# A nanobody against the histidine loop of a deaminase

A histidine sits in a short loop between helices of 2-iminobutanoate/2-iminopropanoate deaminase from Carnobacteriaceae, with an alanine on one side and a run of aspartates on the other. This was the site for a nanobody design. All structures and outcomes here are computed predictions, not measurements.

Target sequence: MSGYNTVLARNTENAPKSSLSTQSVAFSHYNHLSAQLPLDPATGKMVAGGAKEQAEQCLKNMKAIVESVAHDMDDVVAVTIFLKDSADMAAVDEVYTTFFQNGVPARTTLAVSALPMDALVQIDAVVSNAEGTPPVA

Starting nanobody: DVQLVESGGGLVQPGGSLRLSCAASESNFSKKARAWYRQGPGEQRELVAVIVSSGRTFYADSVKGRFTISRDNAKNMVYLLMSNLRPEDTAVYYCNRRYRGPWGQGTQVTVSS

Structure prediction before any mutation:
């Protein structure tokens, strides 16, 4: 049980890094992920295209983080989607369903006045540590 | 329904090796993380090793360097190669999908002289 009482911050080279946040922070039965901007992790730059292409990159970054802590997307329990324009929701949902084919997590969707770097979409998640599985480094 | 069949356990001397196998009967095998767990007498089930869909592996500190998890997506199989076994590795070993799903019956590994 000692693993559940430790705050464990982890980063992977396969997703965008920041000095101001950690990609995944585990405590107790959950991994708390930093919200993903649609940045290419190799270049640090915004991907080209509209909301669909940006959401795809957000979800790819999320998937890389989830796998880096020994989980998969089936372990995502909650998602928040931040949209610059609510008219983009249908385009985002087209790609979203390809990442959650085994059932969808709890979800919140908001329209916001602005996102960092003029992004059209930003997505965060909370991930389960699964039953009886404390986090490992 | 997913069926998980563990095999390959047995009695082995300290320092010995065993290879555990897990057959899974699900269509999305290659897209999901797979794990081995173990449960010793009177103990809680503990995570031993994980392999994610990209092939990256993770190990509990107690087995790192001695155990190797692998998978064969064509055969829907997960393996655990256990080397340099110690008496404290004695347990029932289970494979699972990292979902809250039914556990298989497991396979007993006993390390004793």
């Amino acid at each position: 049980m000692s693993g559940y009482n430790t705050v464990l911050a982890r980063n992977t080279e396969n997703a965008p890094k920041s000095s101001l946040s950690t990609q995944s922070v585990a405590f107790s039965h959950y991994n708390h992920l930093s919200a993903q901007l649609p940045l290419d992790p190799a270049t640090g730059k915004m991907v080209a295209g509209g909301a669909k292409e940006q959401a795809e990159q957000c979800l790819k970054n999320m998937k890389a983080i989830v796998e880096s802590v020994a989980h998969d997307m089936d372990d995502v329990v909650a998602v928040t989607i931040f949209l610059k324009d609510s008219a983009d929701m249908a385009a985002v949902d087209e790609v979203y369903t390809t990442f959650f084919q085994n059932g969808v997590p709890a979800r919140t969707t908001l329209a916001v006045s602005a996102l960092p770097m003029d992004a059209l979409v930003q997505i965060d998640a909370v991930v389960s540590n699964a039953e009886g599985t404390p986090p490992v480094a | 329904d997913v069926q998980l069949v563990e095999s390959g356990g047995g009695l082995v001397q300290p320092g010995g090796s065993l290879r555990l196998s897990c057959a899974a009967s699900e269509s999305n095998f290659s897209k999901k993380a797979r794990a081995w767990y173990r449960q010793g007498p009177g103990e809680q089930r503990e995570l031993v090793a994980v392999i994610v869909s990209s092939g990256r592996t993770f190990y509990a500190d107690s087995v790192k360097g001695r155990f190797t998890i692998s998978r064969d997506n064509a055969k829907n199989m997960v393996y655990l190669l256990m080397s340099n076994l110690r008496p404290e590795d004695t347990a029932v070993y289970y494979c699972n999908r990292r979902y809250r799903g039914p556990w298989g019956q497991g396979t007993q590994v006993t390390v004793s002289s």

Nanobody numbering is sequential, not an antibody scheme. In the starting model, CDR3 held the target's His71 through Arg98, CDR1 met target Asp72 and Asp74, and CDR2 covered target Glu67, Ser68 and Ala70. Each trial mutated the parent, the best nanobody up to that point. Mutated residues always belong to the nanobody, and their partners to the target.

## The aspartates and the Ala70 patch

Trial 1 combined K32R in CDR1 with R56Q in CDR2. Lys32 had formed a salt bridge with target Asp74, while Arg56 only grazed Thr12 and Ser68. Predicted affinity rose, and both mutations were kept. Arg32 preserved the bridge and added a hydrogen bond to target Asn102, whereas Gln56 stayed peripheral. A guanidinium can serve several acceptors at once, which may explain the gain, though neither mutation was tested alone.

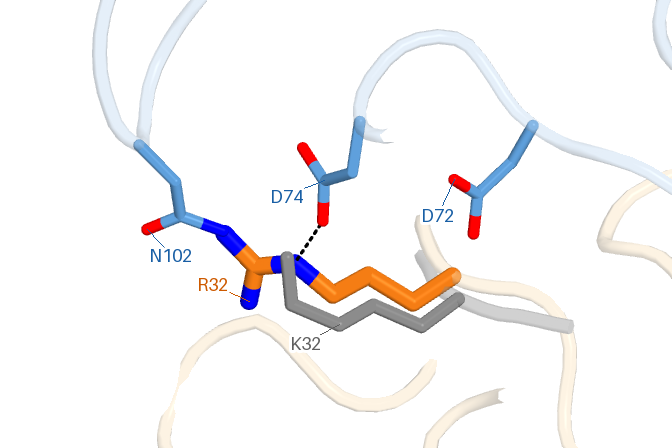
K32R beside Asp72, Asp74 and Asn102, with the old side chain gray, the new one orange and target residues blue. Dashes in these pictures mark polar contacts in a single prediction; a bond that most other predictions lack is treated as absent in the text.

Trial 2 introduced F58M and R97I. Phe58 in CDR2 had packed against target Ser68 and Ala70, and Arg97 in CDR3 had brushed Asn102. The variant was predicted to bind far worse. Met58 lay against target Val69 and Ala70, Ile97 found no steady partner, and nanobody Ser53 lost a hydrogen bond to target Lys63. Flexible methionine may cover this patch less well than a flat ring, and removing a positive charge near the aspartates may also have mattered.

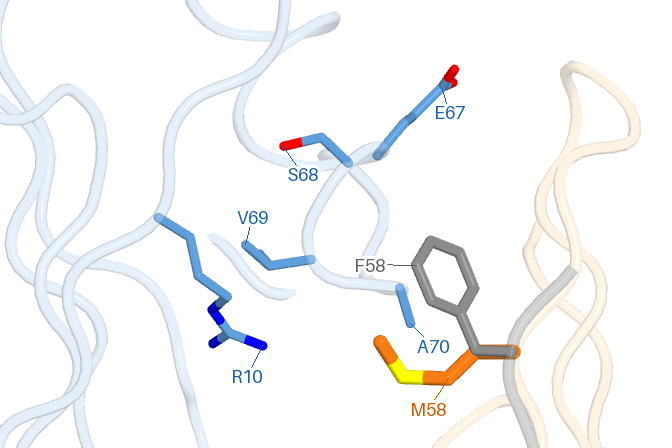
F58M with target Glu67, Ser68, Val69 and Ala70.

Trial 3 paired G55L with R97Y. Gly55 in CDR2 had no steady contact, and Arg97 had only its light touch on target Asn102. The pair outperformed the parent in silico and was carried forward. Leu55 made no steady contact either, but Tyr97 hydrogen-bonded to target Asp75 and the Ala70 backbone. Nanobody Arg98 and Arg100 gained salt bridges to target Asp75 and Asp72 respectively, although Arg100 lost a bond to the Asp74 backbone. Nanobody Asn28 also reached target Asn102. Tyrosine, which offers a hydroxyl that isoleucine lacks, may have helped seat CDR3 against the acids.

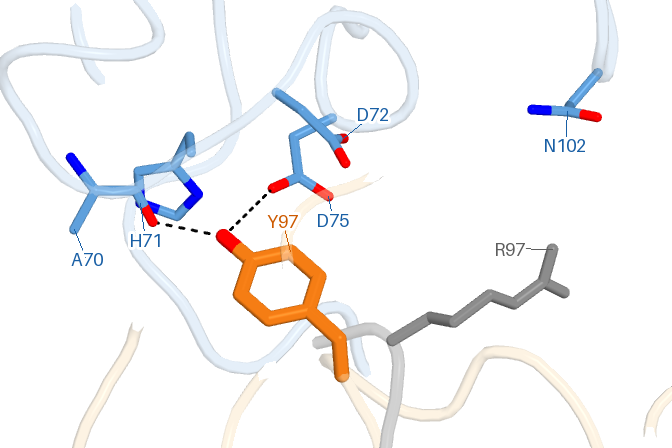
R97Y with target Ala70, His71, Asp72 and Asp75.

## Around His71

Trial 4 made F58Y and R98E. Phe58 had rested on target Ser68 and Ala70. Arg98 had packed against and hydrogen-bonded to His71, bridged to Asp75 and bonded to the Ala130 backbone. Predicted affinity fell sharply, and the model could no longer place the nanobody reliably. A carboxylate among the target's acids was a plausible cause, though the added hydroxyl at 58 could have contributed.

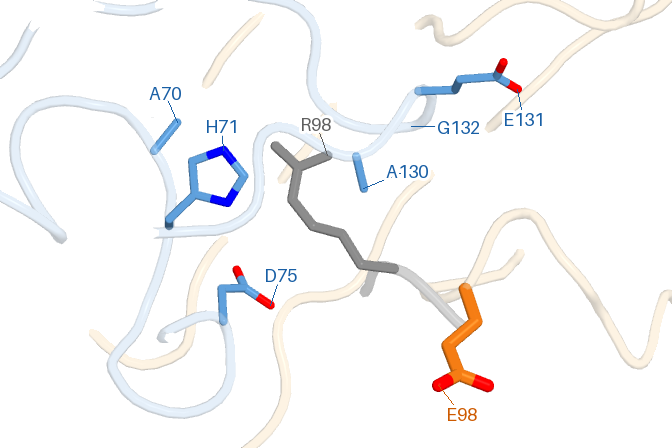
R98E with target His71, Asp75, Ala130 and Glu131.

Trial 5 tried Y97R and R98M, replacing the tyrosine bonded to target Ala70 and Asp75 and the arginine on His71. The combination was predicted to be deleterious. Arg97 formed salt bridges with target Asp72, Asp74 and Asp75, and nanobody Arg32 bonded to Asn102. However, Met98 only skimmed the His71 region, and nanobody Arg100 lost its bridges to Asp72 and Asp74. Arg97 apparently took over its neighbor's partners without replacing the hold on the histidine.

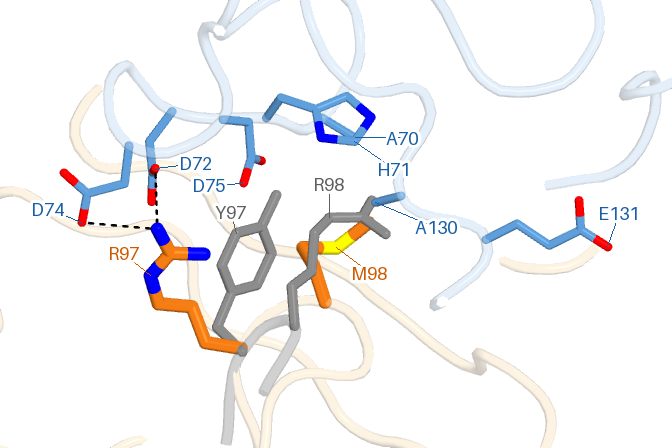
Y97R and R98M with target His71, Asp72, Asp74 and Asp75.

## The Gln101 rim and the helix end

Trial 6 brought in K31E and G101E. Lys31 in CDR1 had hydrogen-bonded to target Gln101, while the nanobody's own Gly101 had no steady partner. The change was predicted to be neutral, and the parent stayed. Glu31 barely reached target Asp72, and Glu101 made no lasting contact. Nanobody Arg32 packed against and bonded to target Asn102, while Tyr97 lost its hydrogen bonds and Arg98 its packing on His71. Gains and losses may have balanced, and the acids were probably tolerated because they lay at the margin.

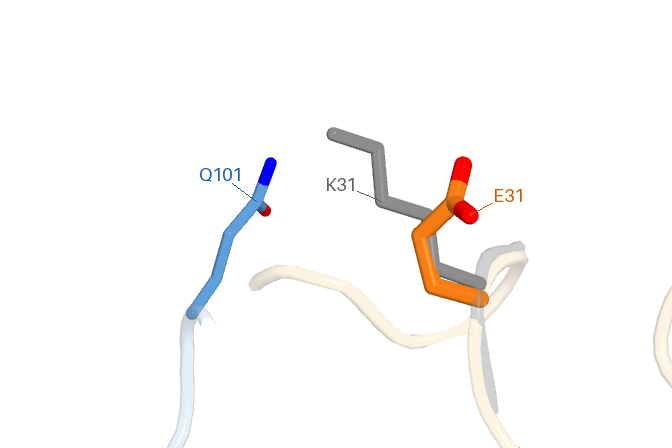
K31E beside target Gln101.

Trial 7 combined V52A and F58Y in CDR2. Val52 had packed on target Glu67 and Ala70, and Phe58 on Ser68 and Ala70. The variant underperformed badly in silico, and its pose shifted. Ala52 scarcely touched Glu67, and Tyr58 lay against target Thr12, Asn14, Glu67 and Ser68. Framework Leu47 moved onto target Val69 and Ala70, and Arg98 made a backbone bond with Ala70. In CDR1, Ala33 lost target Asp72 and Asn28 lost Asn102. A smaller side chain at 52 and a more polar ring at 58 may together have loosened the fit around Ala70.

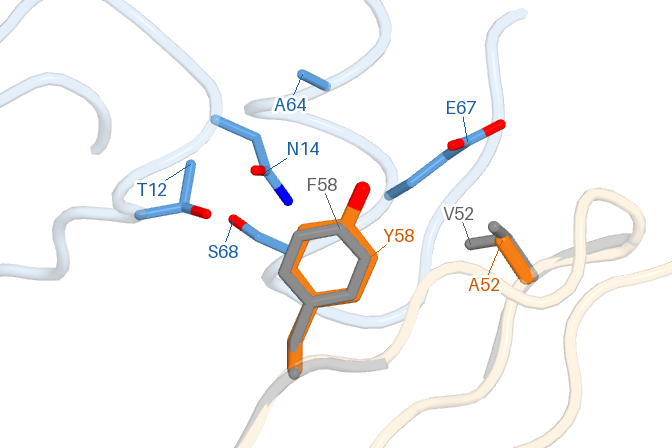
V52A and F58Y with target Thr12, Asn14, Glu67 and Ser68, the old binder laid onto the new pose.

Trial 8 changed CDR1 with N28H, K31E and R34W. Asn28 had hydrogen-bonded to target Asn102 and Lys31 to Gln101, while Arg34 had no steady contact. The variant was predicted to bind better and became the parent. His28 packed on Asn102, Glu31 grazed target Asp72 and Gln101, and Trp34 had no steady partner. The contacts did not readily explain the gain. Since K31E had also appeared in a neutral trial, the histidine's packing or an indirect effect of the tryptophan seemed likelier. Nanobody Tyr97 again lost its hydrogen bonds, so these were apparently dispensable.

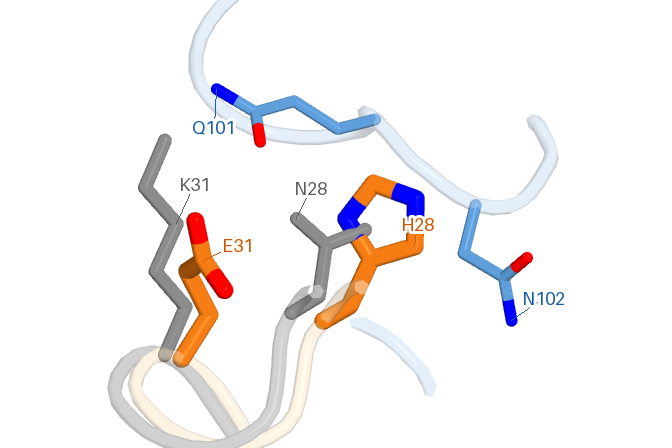
N28H and K31E with target Gln101 and Asn102.

## Lys63, Glu67 and the C-terminal loop

Trial 9 tested S53E and Y99T. Ser53 in CDR2 had hydrogen-bonded to target Lys63 and Glu67, and Tyr99 in CDR3 had packed on Gly132. The pair was predicted to be severely damaging, with no dependable pose. Glutamate could have been repelled by Glu67, and threonine lacks the broad face that a ring can lay over a glycine.

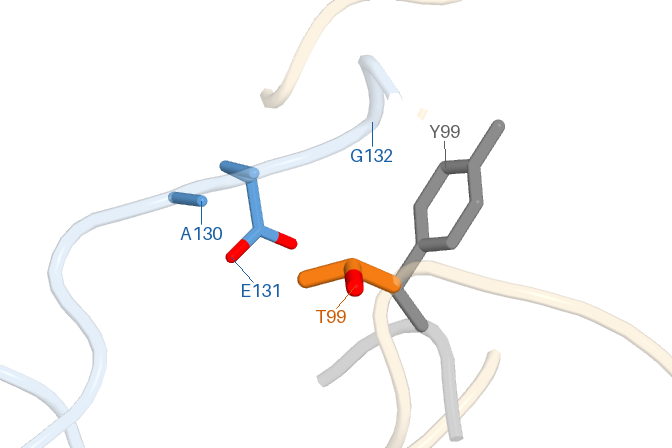
Y99T with target Ala130, Glu131 and Gly132, the variant laid onto the earlier design's pose.

Trial 10 made S53A, R98W and R100Y. Ser53 had bonded to target Lys63 and Glu67. Arg98 had held His71, the Ala70 backbone and Glu131, and Arg100 had bridged Asp72, Asp74 and Asp75. Predicted affinity dropped steeply. Ala53 barely met the serine's partners, Trp98 had no steady contact, and Tyr100 packed on target Glu131 and bonded to its backbone. Aromatic bulk seemed a poor exchange for charge on this acidic surface, although the lost hydroxyl at 53 could share the blame.

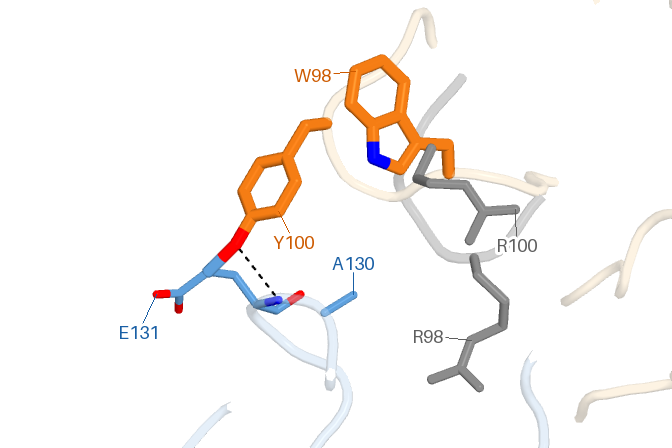
R98W and R100Y with target Ala130 and Glu131, the old binder laid onto the new pose.

Trial 11 paired S53R with Y99T, again replacing the serine on target Lys63 and Glu67 and the tyrosine on Gly132. It was predicted to bind much worse, and its placement was uncertain. Arginine might complement Glu67, but it is long and would approach Lys63. With either charge at 53 faring poorly, size may have mattered, or the shared Y99T may have caused both losses.

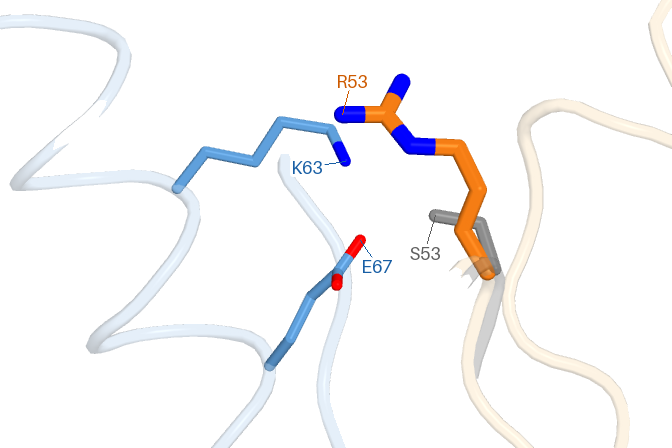
S53R with target Lys63 and Glu67, the variant laid onto the earlier design's pose.

## The acidic cluster and the helix face

Trial 12 introduced V52L and R100V. Val52 had sat on target Glu67 and Ala70, and Arg100 had engaged Asp72, Asp74 and Asp75. The variant underperformed the parent by a wide margin in silico. Leu52 packed on target Glu67 and His71, while Val100 merely brushed Pro135. Nanobody Ala33, Val50 and Ser53 lost contacts with target Asp72, Ala70 and Lys63 respectively. Valine could not replace the salt bridges, and the larger leucine may have displaced its neighbors.

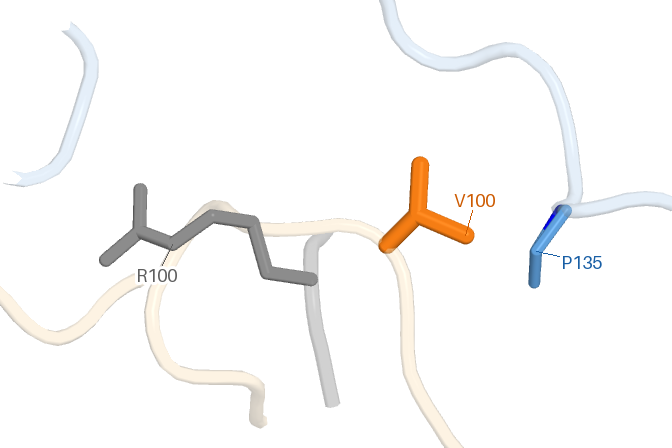
R100V with target Pro135, the old binder laid onto the new pose.

Trial 13 combined S54R, Y99E and R100H. Ser54 had hydrogen-bonded to target Glu67, Tyr99 had covered Gly132, and Arg100 had bridged the aspartates. The set was predicted to be strongly deleterious and gave no trustworthy pose. Histidine is short and mostly uncharged, so with glutamate next to it CDR3 probably complemented the acids poorly. The effect of Arg54 could not be separated.

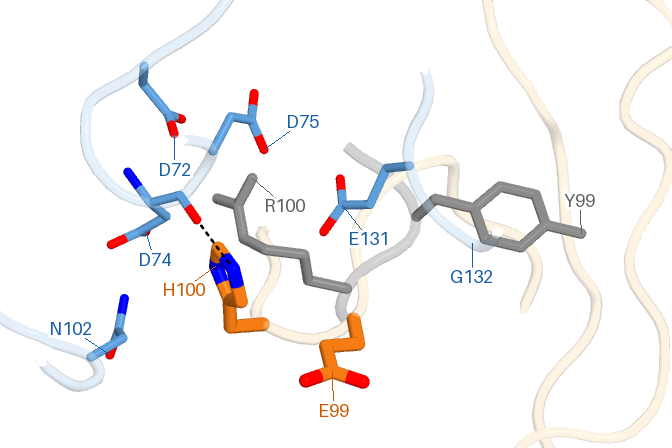
Y99E and R100H with target Asp72, Asp74, Asp75, Glu131 and Gly132.

Trial 14 tried S53Q, F58Y and R100K, altering the contacts with target Lys63 and Glu67, with Ser68 and Ala70, and with the aspartates, respectively. Predicted affinity fell a long way, and no reliable complex emerged. Lysine keeps the charge but lacks arginine's broad array of hydrogen-bond donors. That was only one possible cause, because every trial changing Ser53 or Phe58 had also lost heavily.

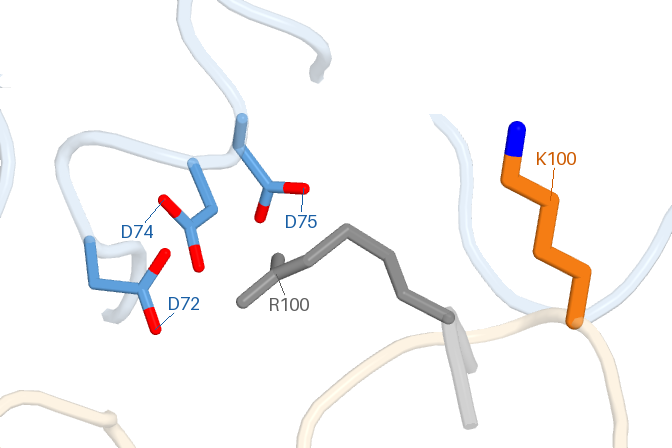
R100K with target Asp72, Asp74 and Asp75, the variant laid onto the earlier design's pose.

Trial 15 made R32G and A33R in CDR1. Arg32 had bridged to target Asp74, while Ala33 had packed on Asp72 and bonded to it through the backbone. The result was predicted to bind far worse. Gly32 had no steady contact, and Arg33 packed on target His71 and Asp72 and bonded to the Ala70 backbone. Nanobody Arg98 lost its Ala70 bond and His71 packing, and Arg100 its bridge to Asp72. Moving the arginine along by one position preserved net charge but seemingly crowded CDR3.

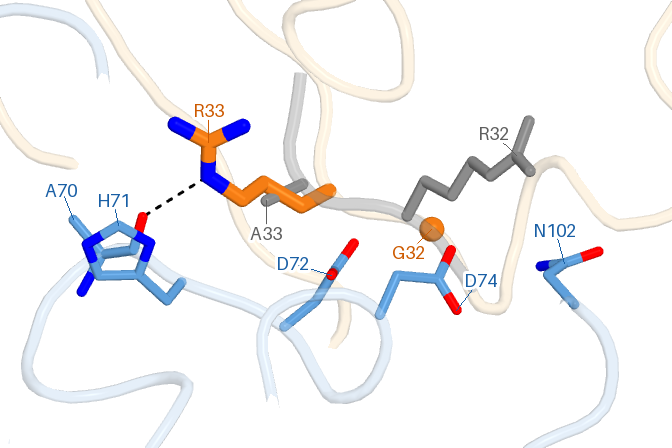
R32G and A33R with target Ala70, His71, Asp72 and Asp74.

Trial 16 changed CDR2 with V52E, S54Y and F58I. Val52 had packed on target Glu67 and Ala70, Ser54 had bonded to Glu67, and Phe58 had covered Ser68 and Ala70. The combination was predicted to be highly damaging, and the pose could not be established. Possible causes were an acid facing Glu67, a bulky ring replacing a small donor, and the loss of the flat phenyl surface.

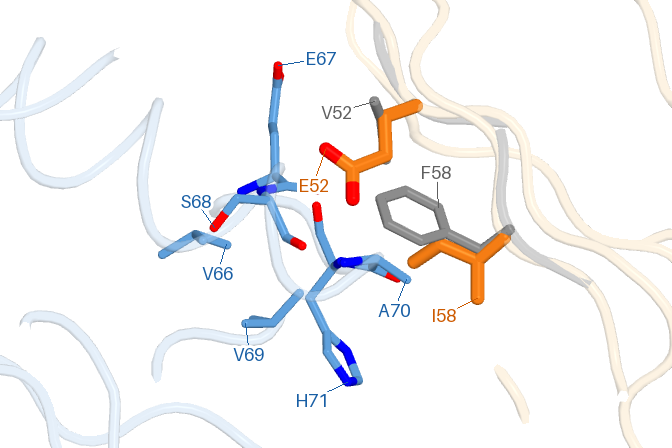
V52E and F58I with target Glu67, Ser68 and Ala70, the variant laid onto the earlier design's pose.

## What the site asks of a binder

The best design came from trial 8 and carried N28H, K31E, K32R, R34W, G55L, R56Q and R97Y. It was predicted to bind far better than the starting nanobody, with a confidently modelled interface.

Final nanobody: DVQLVESGGGLVQPGGSLRLSCAASESHFSERAWAWYRQGPGEQRELVAVIVSSLQTFYADSVKGRFTISRDNAKNMVYLLMSNLRPEDTAVYYCNYRYRGPWGQGTQVTVSS

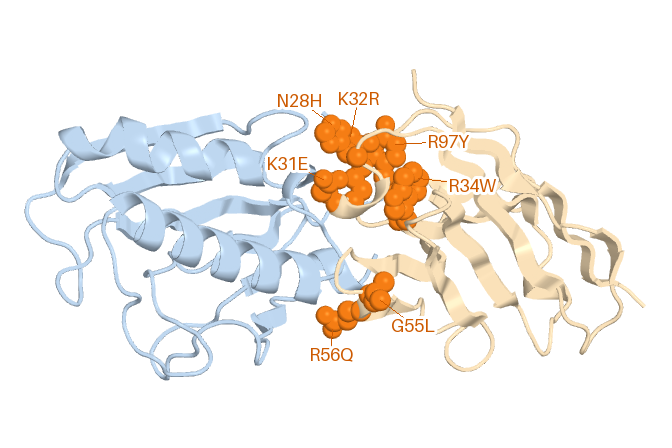
The final complex, with the target pale blue, the nanobody pale orange and side chains that differ from the start shown as orange spheres.

The predictions favored precisely placed arginines on the nanobody: Arg98 against target His71 and Glu131, Arg100 across Asp72, Asp74 and Asp75, and Arg32 on Asp74. Next to these, they favored a small Ala33 against target Asp72 and an aromatic Tyr99 over Gly132.

In CDR2 they favored Val50, Val52 and Phe58 as a nonpolar cover for target Ala70, with small hydroxyl side chains at 53 and 54 for the helix face bearing Lys63 and Glu67. At the edges, nanobody His28 met target Asn102, and framework Tyr37 and Leu47 met Glu131.

Because mutations always came in groups, these individual preferences remain inferences. The predictions argued against putting acids in the core, replacing or shifting the arginines, and resizing the CDR2 contact residues. Gains came from changing peripheral positions and from lysine to arginine at 32, with the rest of the core left intact.